The target is a protein annotated as avidin from Gammaproteobacteria, and the binder is a nanobody (VHH).

Target sequence: MMYKNRIFYSFFLLLFLASVNPSALSAPLDGLHFIGETGMQGSTADQDGDDELSFTNGMFSSSGCVEWGFSPSVYTAEETADGIQFMSTSLSDDHGKIVWEGTVRGKNIETTFTWTKERWWWSDAHQVKWFKGKLKE

Starting nanobody: EVQLVESGGGVVQPGGSLRLSCVASRITISNISMAWYRQTPGNQRDWLATIYSDGATRYADSVKGRFTVSRDNAKNTVYLQMNSLRPEDTALYYCRDRMGLYWGQGTLVTVSS

The two are predicted to dock like this:
């Protein structure tokens, strides 16, 4: 009888510890800001000015995208052998959705961001762009 | 739907001037950074000028000193003043926001003798 009770506690404890993985809850990029260029996937940089990516209080933002109402949004991050990988999805009331995926390696960041917007009488808008930048102080 | 409409293109002799307009509808562009591009057949679009939301400007080397970007927020409009035009300035001219979410249809500029 006592043997069965110990197994139940150990099993639940192991499941609870596995569900509290700190890497899924951390904000390891907070306080970092990156300055860089954007461009269409498969093309060179747009050359029409730099953008700034900011990680603050568990939130991610792009200064250029904020002009369009893509407000700061929660990001997730995971340490890997290749650096810190992150994802964030930002929404705009009028301009759709941007999904950000990227990797921070030392002082460098490389991202892909995908803009989509539902359109009534046309195919949905869809653009895949990149951002590449360096740590700002 | 947000629309950007370019106008002011036409045929002009070398050394001439044109002013292009880009009127936005269904969005106020006063706090949005805007840019001008041009495209010739068979080539990628070339960036020409940016006017930032704070009014600062930036220019490509190929047009610096000849082209001026400006805005009139009361008319929801961005301008490109083009002076000392050359035959190589012949292109379809586009405005867009700096992030490239929206593009106009373009206005044709032809510089020929």
């Amino acid at each position: 009888m006592m043997y069965k009770n110990r197994i139940f506690y150990s099993f639940f404890l192991l499941l609870f510890l596995a569900s509290v993985n700190p890497s899924a809850l951390s904000a390891p990029l907070d306080g970092l800001h990156f300055i860089g260029e954007t461009g269409m996937q498969g093309s060179t940089a747009d050359q029409d000015g730099d953008d700034e990516l900011s990680f603050t209080n568990g939130m991610f933002s792009s200064s250029g995208c904020v002009e369009w109402g893509f407000s700061p949004s929660v990001y997730t991050a995971e340490e890997t052998a290749d650096g810190i990988q992150f994802m964030s999805t930002s929404l705009s009331d009028d301009h759709g959705k941007i999904v950000w995926e990227g990797t921070v390696r030392g002082k460098n960041i490389e991202t892909t961001f995908t803009w989509t917007k539902e359109r009534w009488w046309w195919s949905d808008a869809h653009q895949v762009k990149w951002f590449k930048g360096k740590l700002k102080e | 739907e947000v629309q950007l409409v370019e106008s002011g293109g036409g045929v002009v002799q070398p050394g001439g001037s044109l002013r292009l307009s880009c009127v936005a509808s269904r969005i106020t562009i006063s706090n949005i950074s805007m840019a001008w591009y041009r495209q010739t057949p068979g080539n990628q679009r070339d960036w020409l000028a940016t006017i930032y939301s704070d009014g600062a400007t930036r220019y490509a080397d190929s047009v610096k000193g000849r082209f001026t970007v400006s805005r009139d927020n009361a008319k929801n409009t961005v301008y490109l003043q083009m002076n000392s035009l050359r035959p190589e300035d012949t292109a379809l001219y586009y405005c867009r926001d700096r992030m490239g979410l929206y593009w106009g249809q373009g206005t044709l500029v032809t510089v020929s003798s």

The site on the target combines acidic residues (D46, D48, D50, E67), aromatic and aliphatic ones (W68, F70, I98, F113, W115), and polar or basic ones (H95, K117, Q127, K129). Numbering runs sequentially along each chain and follows no antibody scheme. Every structure here, and every gain, loss or lack of effect, is a computational estimate rather than a measurement. Each variant is made from and compared with the current lead, initially the starting nanobody.

What does A35->Y do in the binder's CDR1?

Result: Predicted binding is reduced. The alanine only grazes target D48, and with tyrosine the complex cannot be modelled reliably. There may be too little room for a ring, so A35 stays.

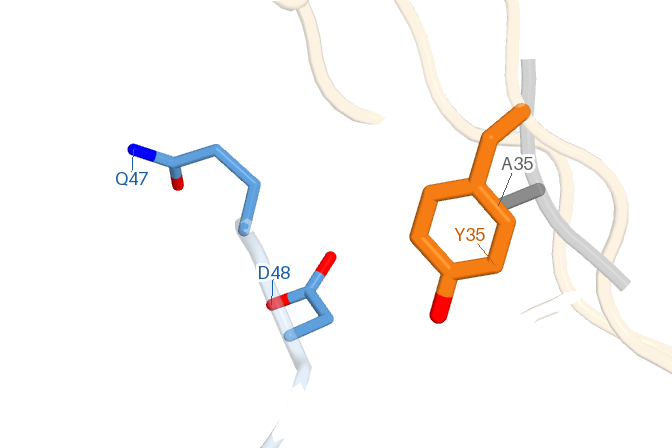
A35->Y near target Q47 and D48, with the old side chain in gray, the new one in orange and target residues in blue. Only one of the repeated predictions is pictured each time, with dashes for its possible hydrogen bonds; the text follows the consensus of the predictions, so the two can differ.

How does L101->G, in CDR3, fare?

Result: The calculation disfavors it. Leucine rests against target W68 and W115, whereas the glycine variant finds no dependable binding position. Lost hydrophobic contact and a looser backbone are both plausible causes.

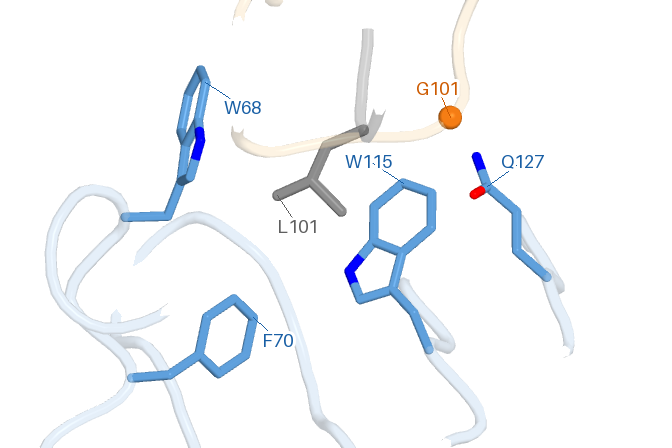
L101->G, laid onto the earlier design's pose, with target W68, F70, W115 and Q127.

What follows from Y102->R, next along CDR3?

Result: The modelled interface deteriorates. Tyrosine lies against target W68 and H95 and hydrogen-bonds to H95 and K117. The arginine variant cannot be placed with confidence, perhaps because it removes the ring and brings a positive charge toward target K117.

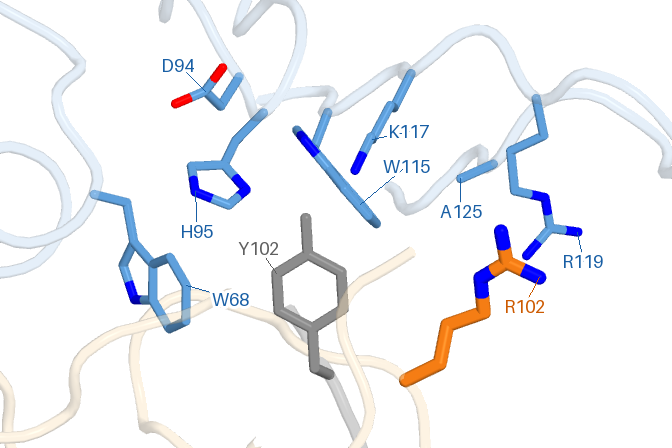
Y102->R, laid onto the earlier design's pose, with target residues including W68, H95, W115 and K117.

What is the effect of T57->I in CDR2?

Result: Predicted binding is improved, and this variant becomes the current lead. Neither threonine nor isoleucine touches the target consistently. Elsewhere, binder S53 gains a hydrogen bond to target E67, while binder R58 loses its bond to the backbone of target Q47 and binder R98 loses contact with target D48. These shifts do not clearly explain the gain.

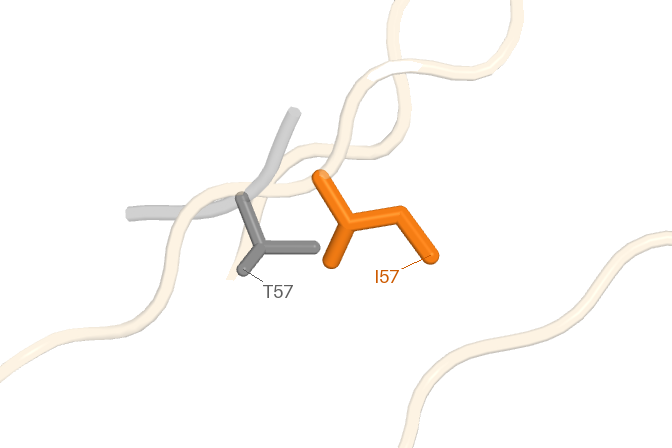
T57->I, with no target residue close enough to be drawn.

How does the design respond to I32->V in CDR1?

Result: The edit is computed to be favorable and joins T57->I in the current lead. Valine is one carbon smaller but meets the same target residues, E67 and W68. Binder E1 picks up a salt bridge to target K117, also seen in the starting design, and binder D97 loses a hydrogen bond to target W68. The smaller side chain may let the binder settle differently, though the local contacts reveal no cause.

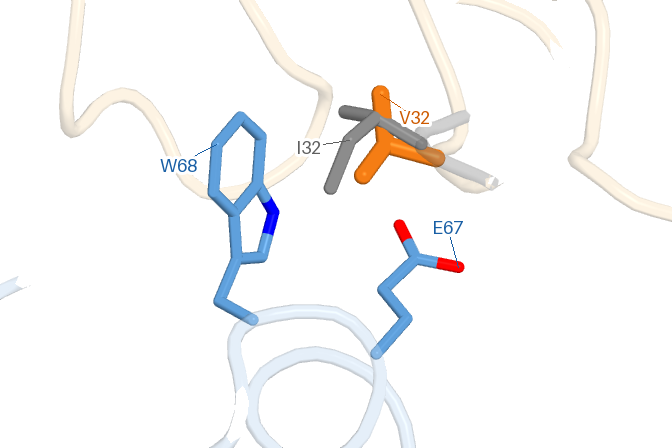
I32->V beside target E67 and W68.

What about V32->R at the same position?

Result: Predicted binding is reduced, so valine remains. Arginine still touches target W68, but a hydrogen bond to the backbone of target E67 replaces the packing against that residue. Binder S53 loses its bond to E67, and binder Q44 comes against target S43. A compact nonpolar group seems to suit this spot better than a long charged one, despite the nearby acid.

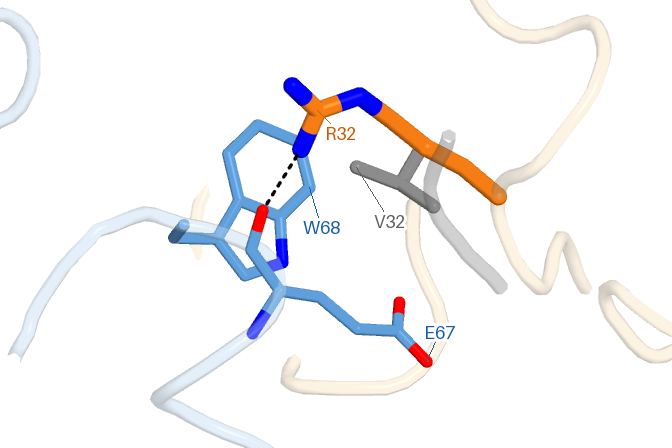
V32->R beside target E67 and W68.

Back in CDR3, what does R98->Y bring?

Result: This variant is disfavored by the calculation. Tyrosine keeps arginine's hydrogen bond to the backbone of target D50 and adds packing against target D48. Binder T50 gains a bond to D48, while binder Y37 loses one to the backbone of target D46. Giving up a positive charge beside this acidic stretch may cost more than the new contacts return.

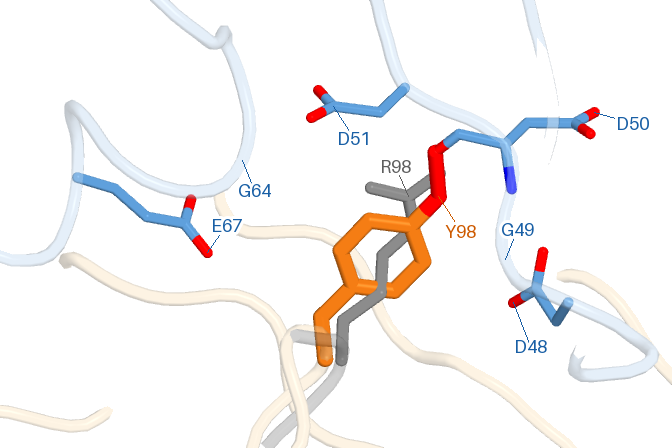
R98->Y with target residues including D48, D50, D51 and E67.

How does Y102->W in CDR3 compare with the current lead?

Result: The modelled interface deteriorates sharply. Tyrosine fits against target W68, H95 and W115 and hydrogen-bonds to H95 and K117, but no trustworthy arrangement emerges with tryptophan. Since arginine is also disfavored, the position probably depends on tyrosine's particular shape and hydroxyl group.

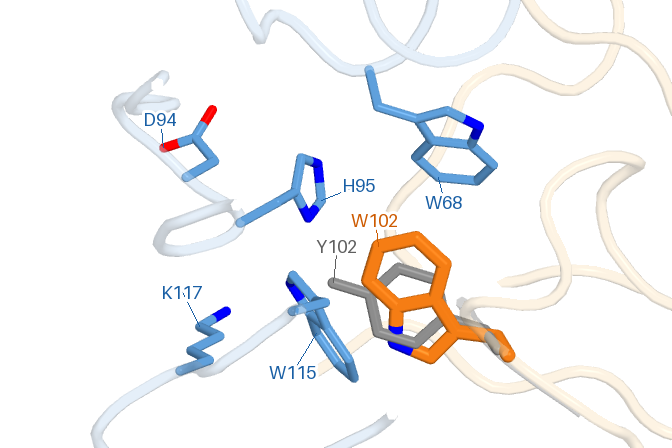
Y102->W with target W68, D94, H95, W115 and K117.

What happens with L101->F, one residue earlier?

Result: Predicted binding is greatly improved, and the edit is carried into the current lead. Phenylalanine preserves leucine's contacts with target W68 and W115 and its backbone hydrogen bond to target Q127, and also reaches target F70 and I98. The larger, flat ring appears to fill this hydrophobic pocket more completely. Meanwhile, binder R96 no longer sits near the like charge of target K129, and binder M99 loses contact with target C65.

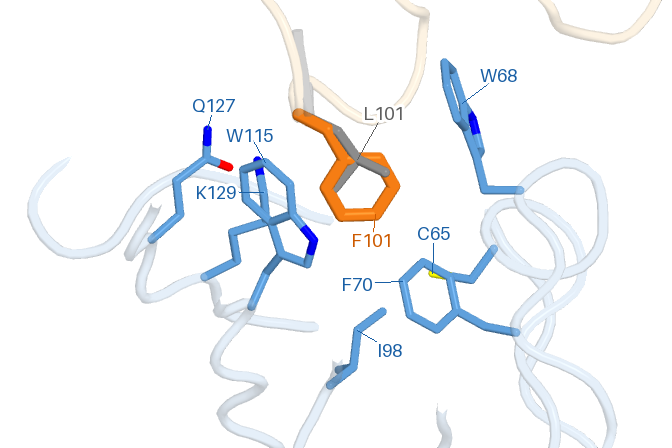
L101->F with target residues including W68, F70, I98 and W115.

Where does F101->V take the design?

Result: It is computed to be highly unfavorable. The ring that touches target W68, F70, I98 and W115 is gone, and the binder's placement becomes uncertain. Valine is hydrophobic too, but presumably too short to span the pocket.

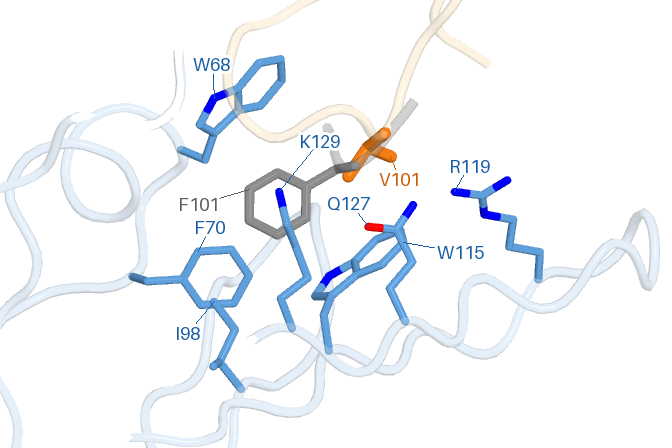
F101->V with target residues including W68, F70, I98 and W115.

And what of F101->G?

Result: Predicted binding is greatly reduced. Glycine has no side chain to offer the pocket that phenylalanine occupies, and no reliable complex emerges. Its backbone could in principle still bond to target Q127, which suggests that this bond alone is not enough.

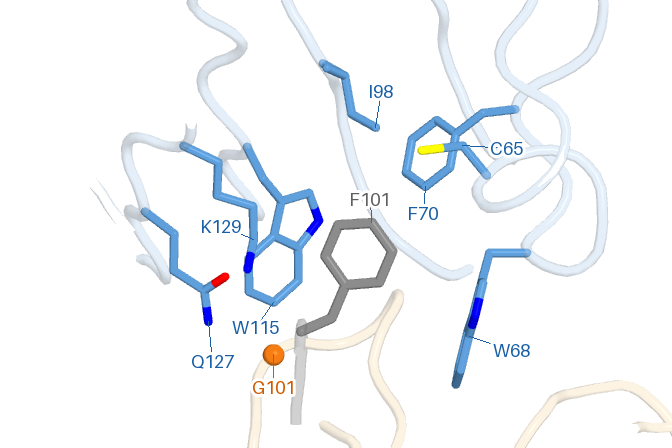
F101->G, laid onto the earlier design's pose, with target residues including W68, F70, I98 and W115.

In CDR2, what comes of S53->H?

Result: Predicted binding is essentially unchanged, and the current lead keeps serine. Serine hydrogen-bonds to target E67, whereas histidine leans against it. The two interactions seem to be of similar worth here.

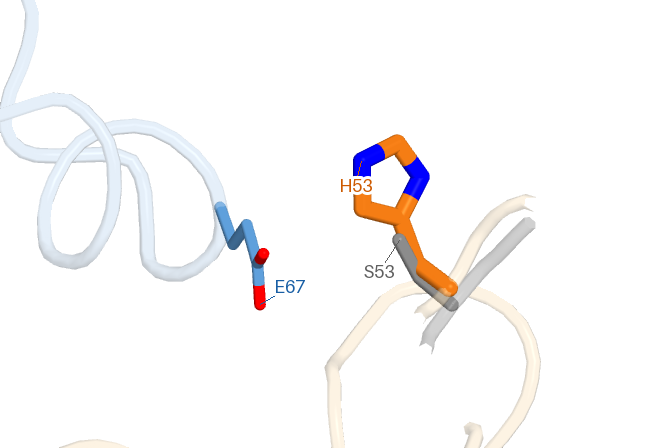
S53->H beside target E67.

How does R96->K play out in CDR3?

Result: The calculation rates it about level, so arginine is retained. The salt bridge moves from target D46 to target D48. Binder A35 and R98 also come against D48, and binder E1 against target R119. The acidic loop apparently accepts either positive side chain.

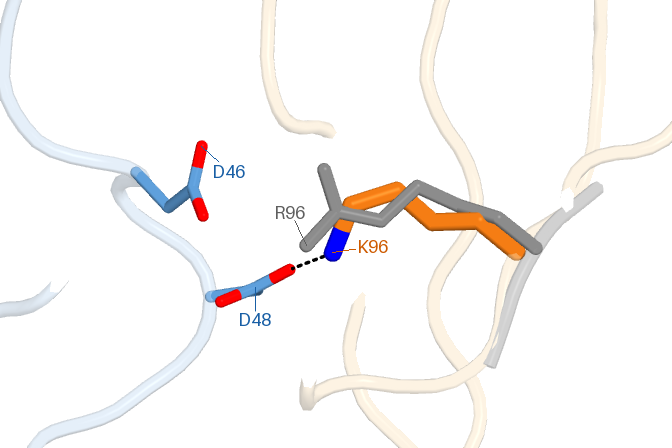
R96->K with target D46 and D48.

What does the calculation make of F101->A in CDR3?

Result: The edit is strongly disfavored. A methyl group replaces the ring that reaches target W68, F70, I98 and W115, and the binding arrangement is no longer well defined. As with valine and glycine, an underfilled pocket is the likely reason.

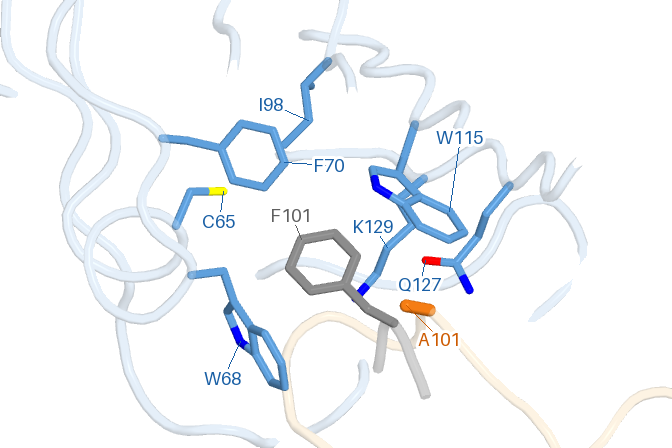
F101->A with target residues including W68, F70, I98 and W115.

What does G100->N do at the neighboring CDR3 position?

Result: The modelled interface is about as good as before, and glycine stays. Asparagine keeps the backbone hydrogen bond to target Q127 and adds contact with target M40, while binder A35 and R98 come against target D48. There seems to be room for a side chain, but the added contacts bring no clear predicted benefit.

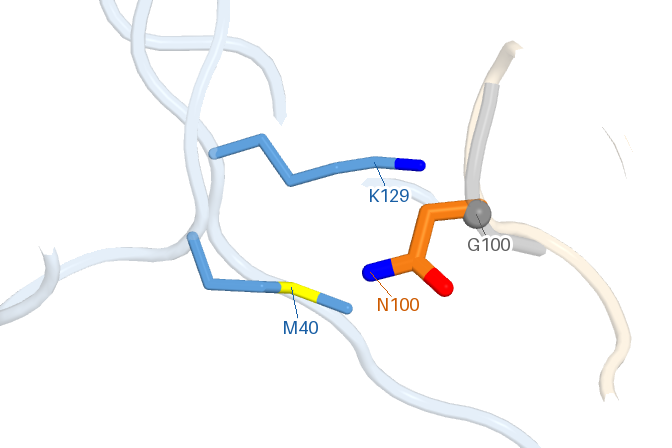
G100->N with target M40 and K129.

The best design overall carries I32->V/T57->I/L101->F. Its predicted binding is greatly improved over the start, and its interface is modelled with confidence.

Final nanobody: EVQLVESGGGVVQPGGSLRLSCVASRITISNVSMAWYRQTPGNQRDWLATIYSDGAIRYADSVKGRFTVSRDNAKNTVYLQMNSLRPEDTALYYCRDRMGFYWGQGTLVTVSS

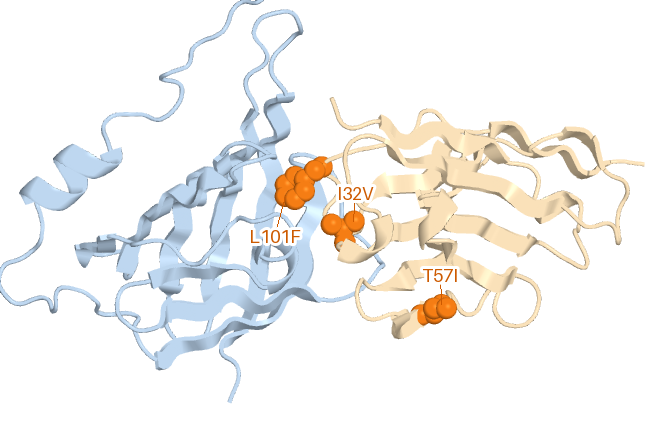
The whole final complex, with the target in pale blue, the binder in pale orange and the side chains that differ from the start as orange spheres.

Against this target, the predictions chiefly favor a pair of aromatic residues in the binder's CDR3. Position 101 does best with phenylalanine, in the pocket formed by target W68, F70, I98 and W115, with leucine well behind. Position 102 favors tyrosine, which combines ring packing with hydrogen bonds to target H95 and K117. Beside them, binder M99 and G100 make backbone hydrogen bonds to target K129 and Q127, respectively.

Around this core, the predictions favor a compact valine at binder position 32, against target E67 and W68, and arginine over tyrosine at binder position 98, near the acidic loop. Isoleucine at binder position 57 is favored for reasons that remain unclear. The binder has some latitude at 96 (arginine or lysine), 53 (serine or histidine) and 100 (glycine or asparagine). The calculations argue against giving it tyrosine at 35 or arginine at 32 or 102, and most strongly against tryptophan at 102 or valine, alanine or glycine in place of F101.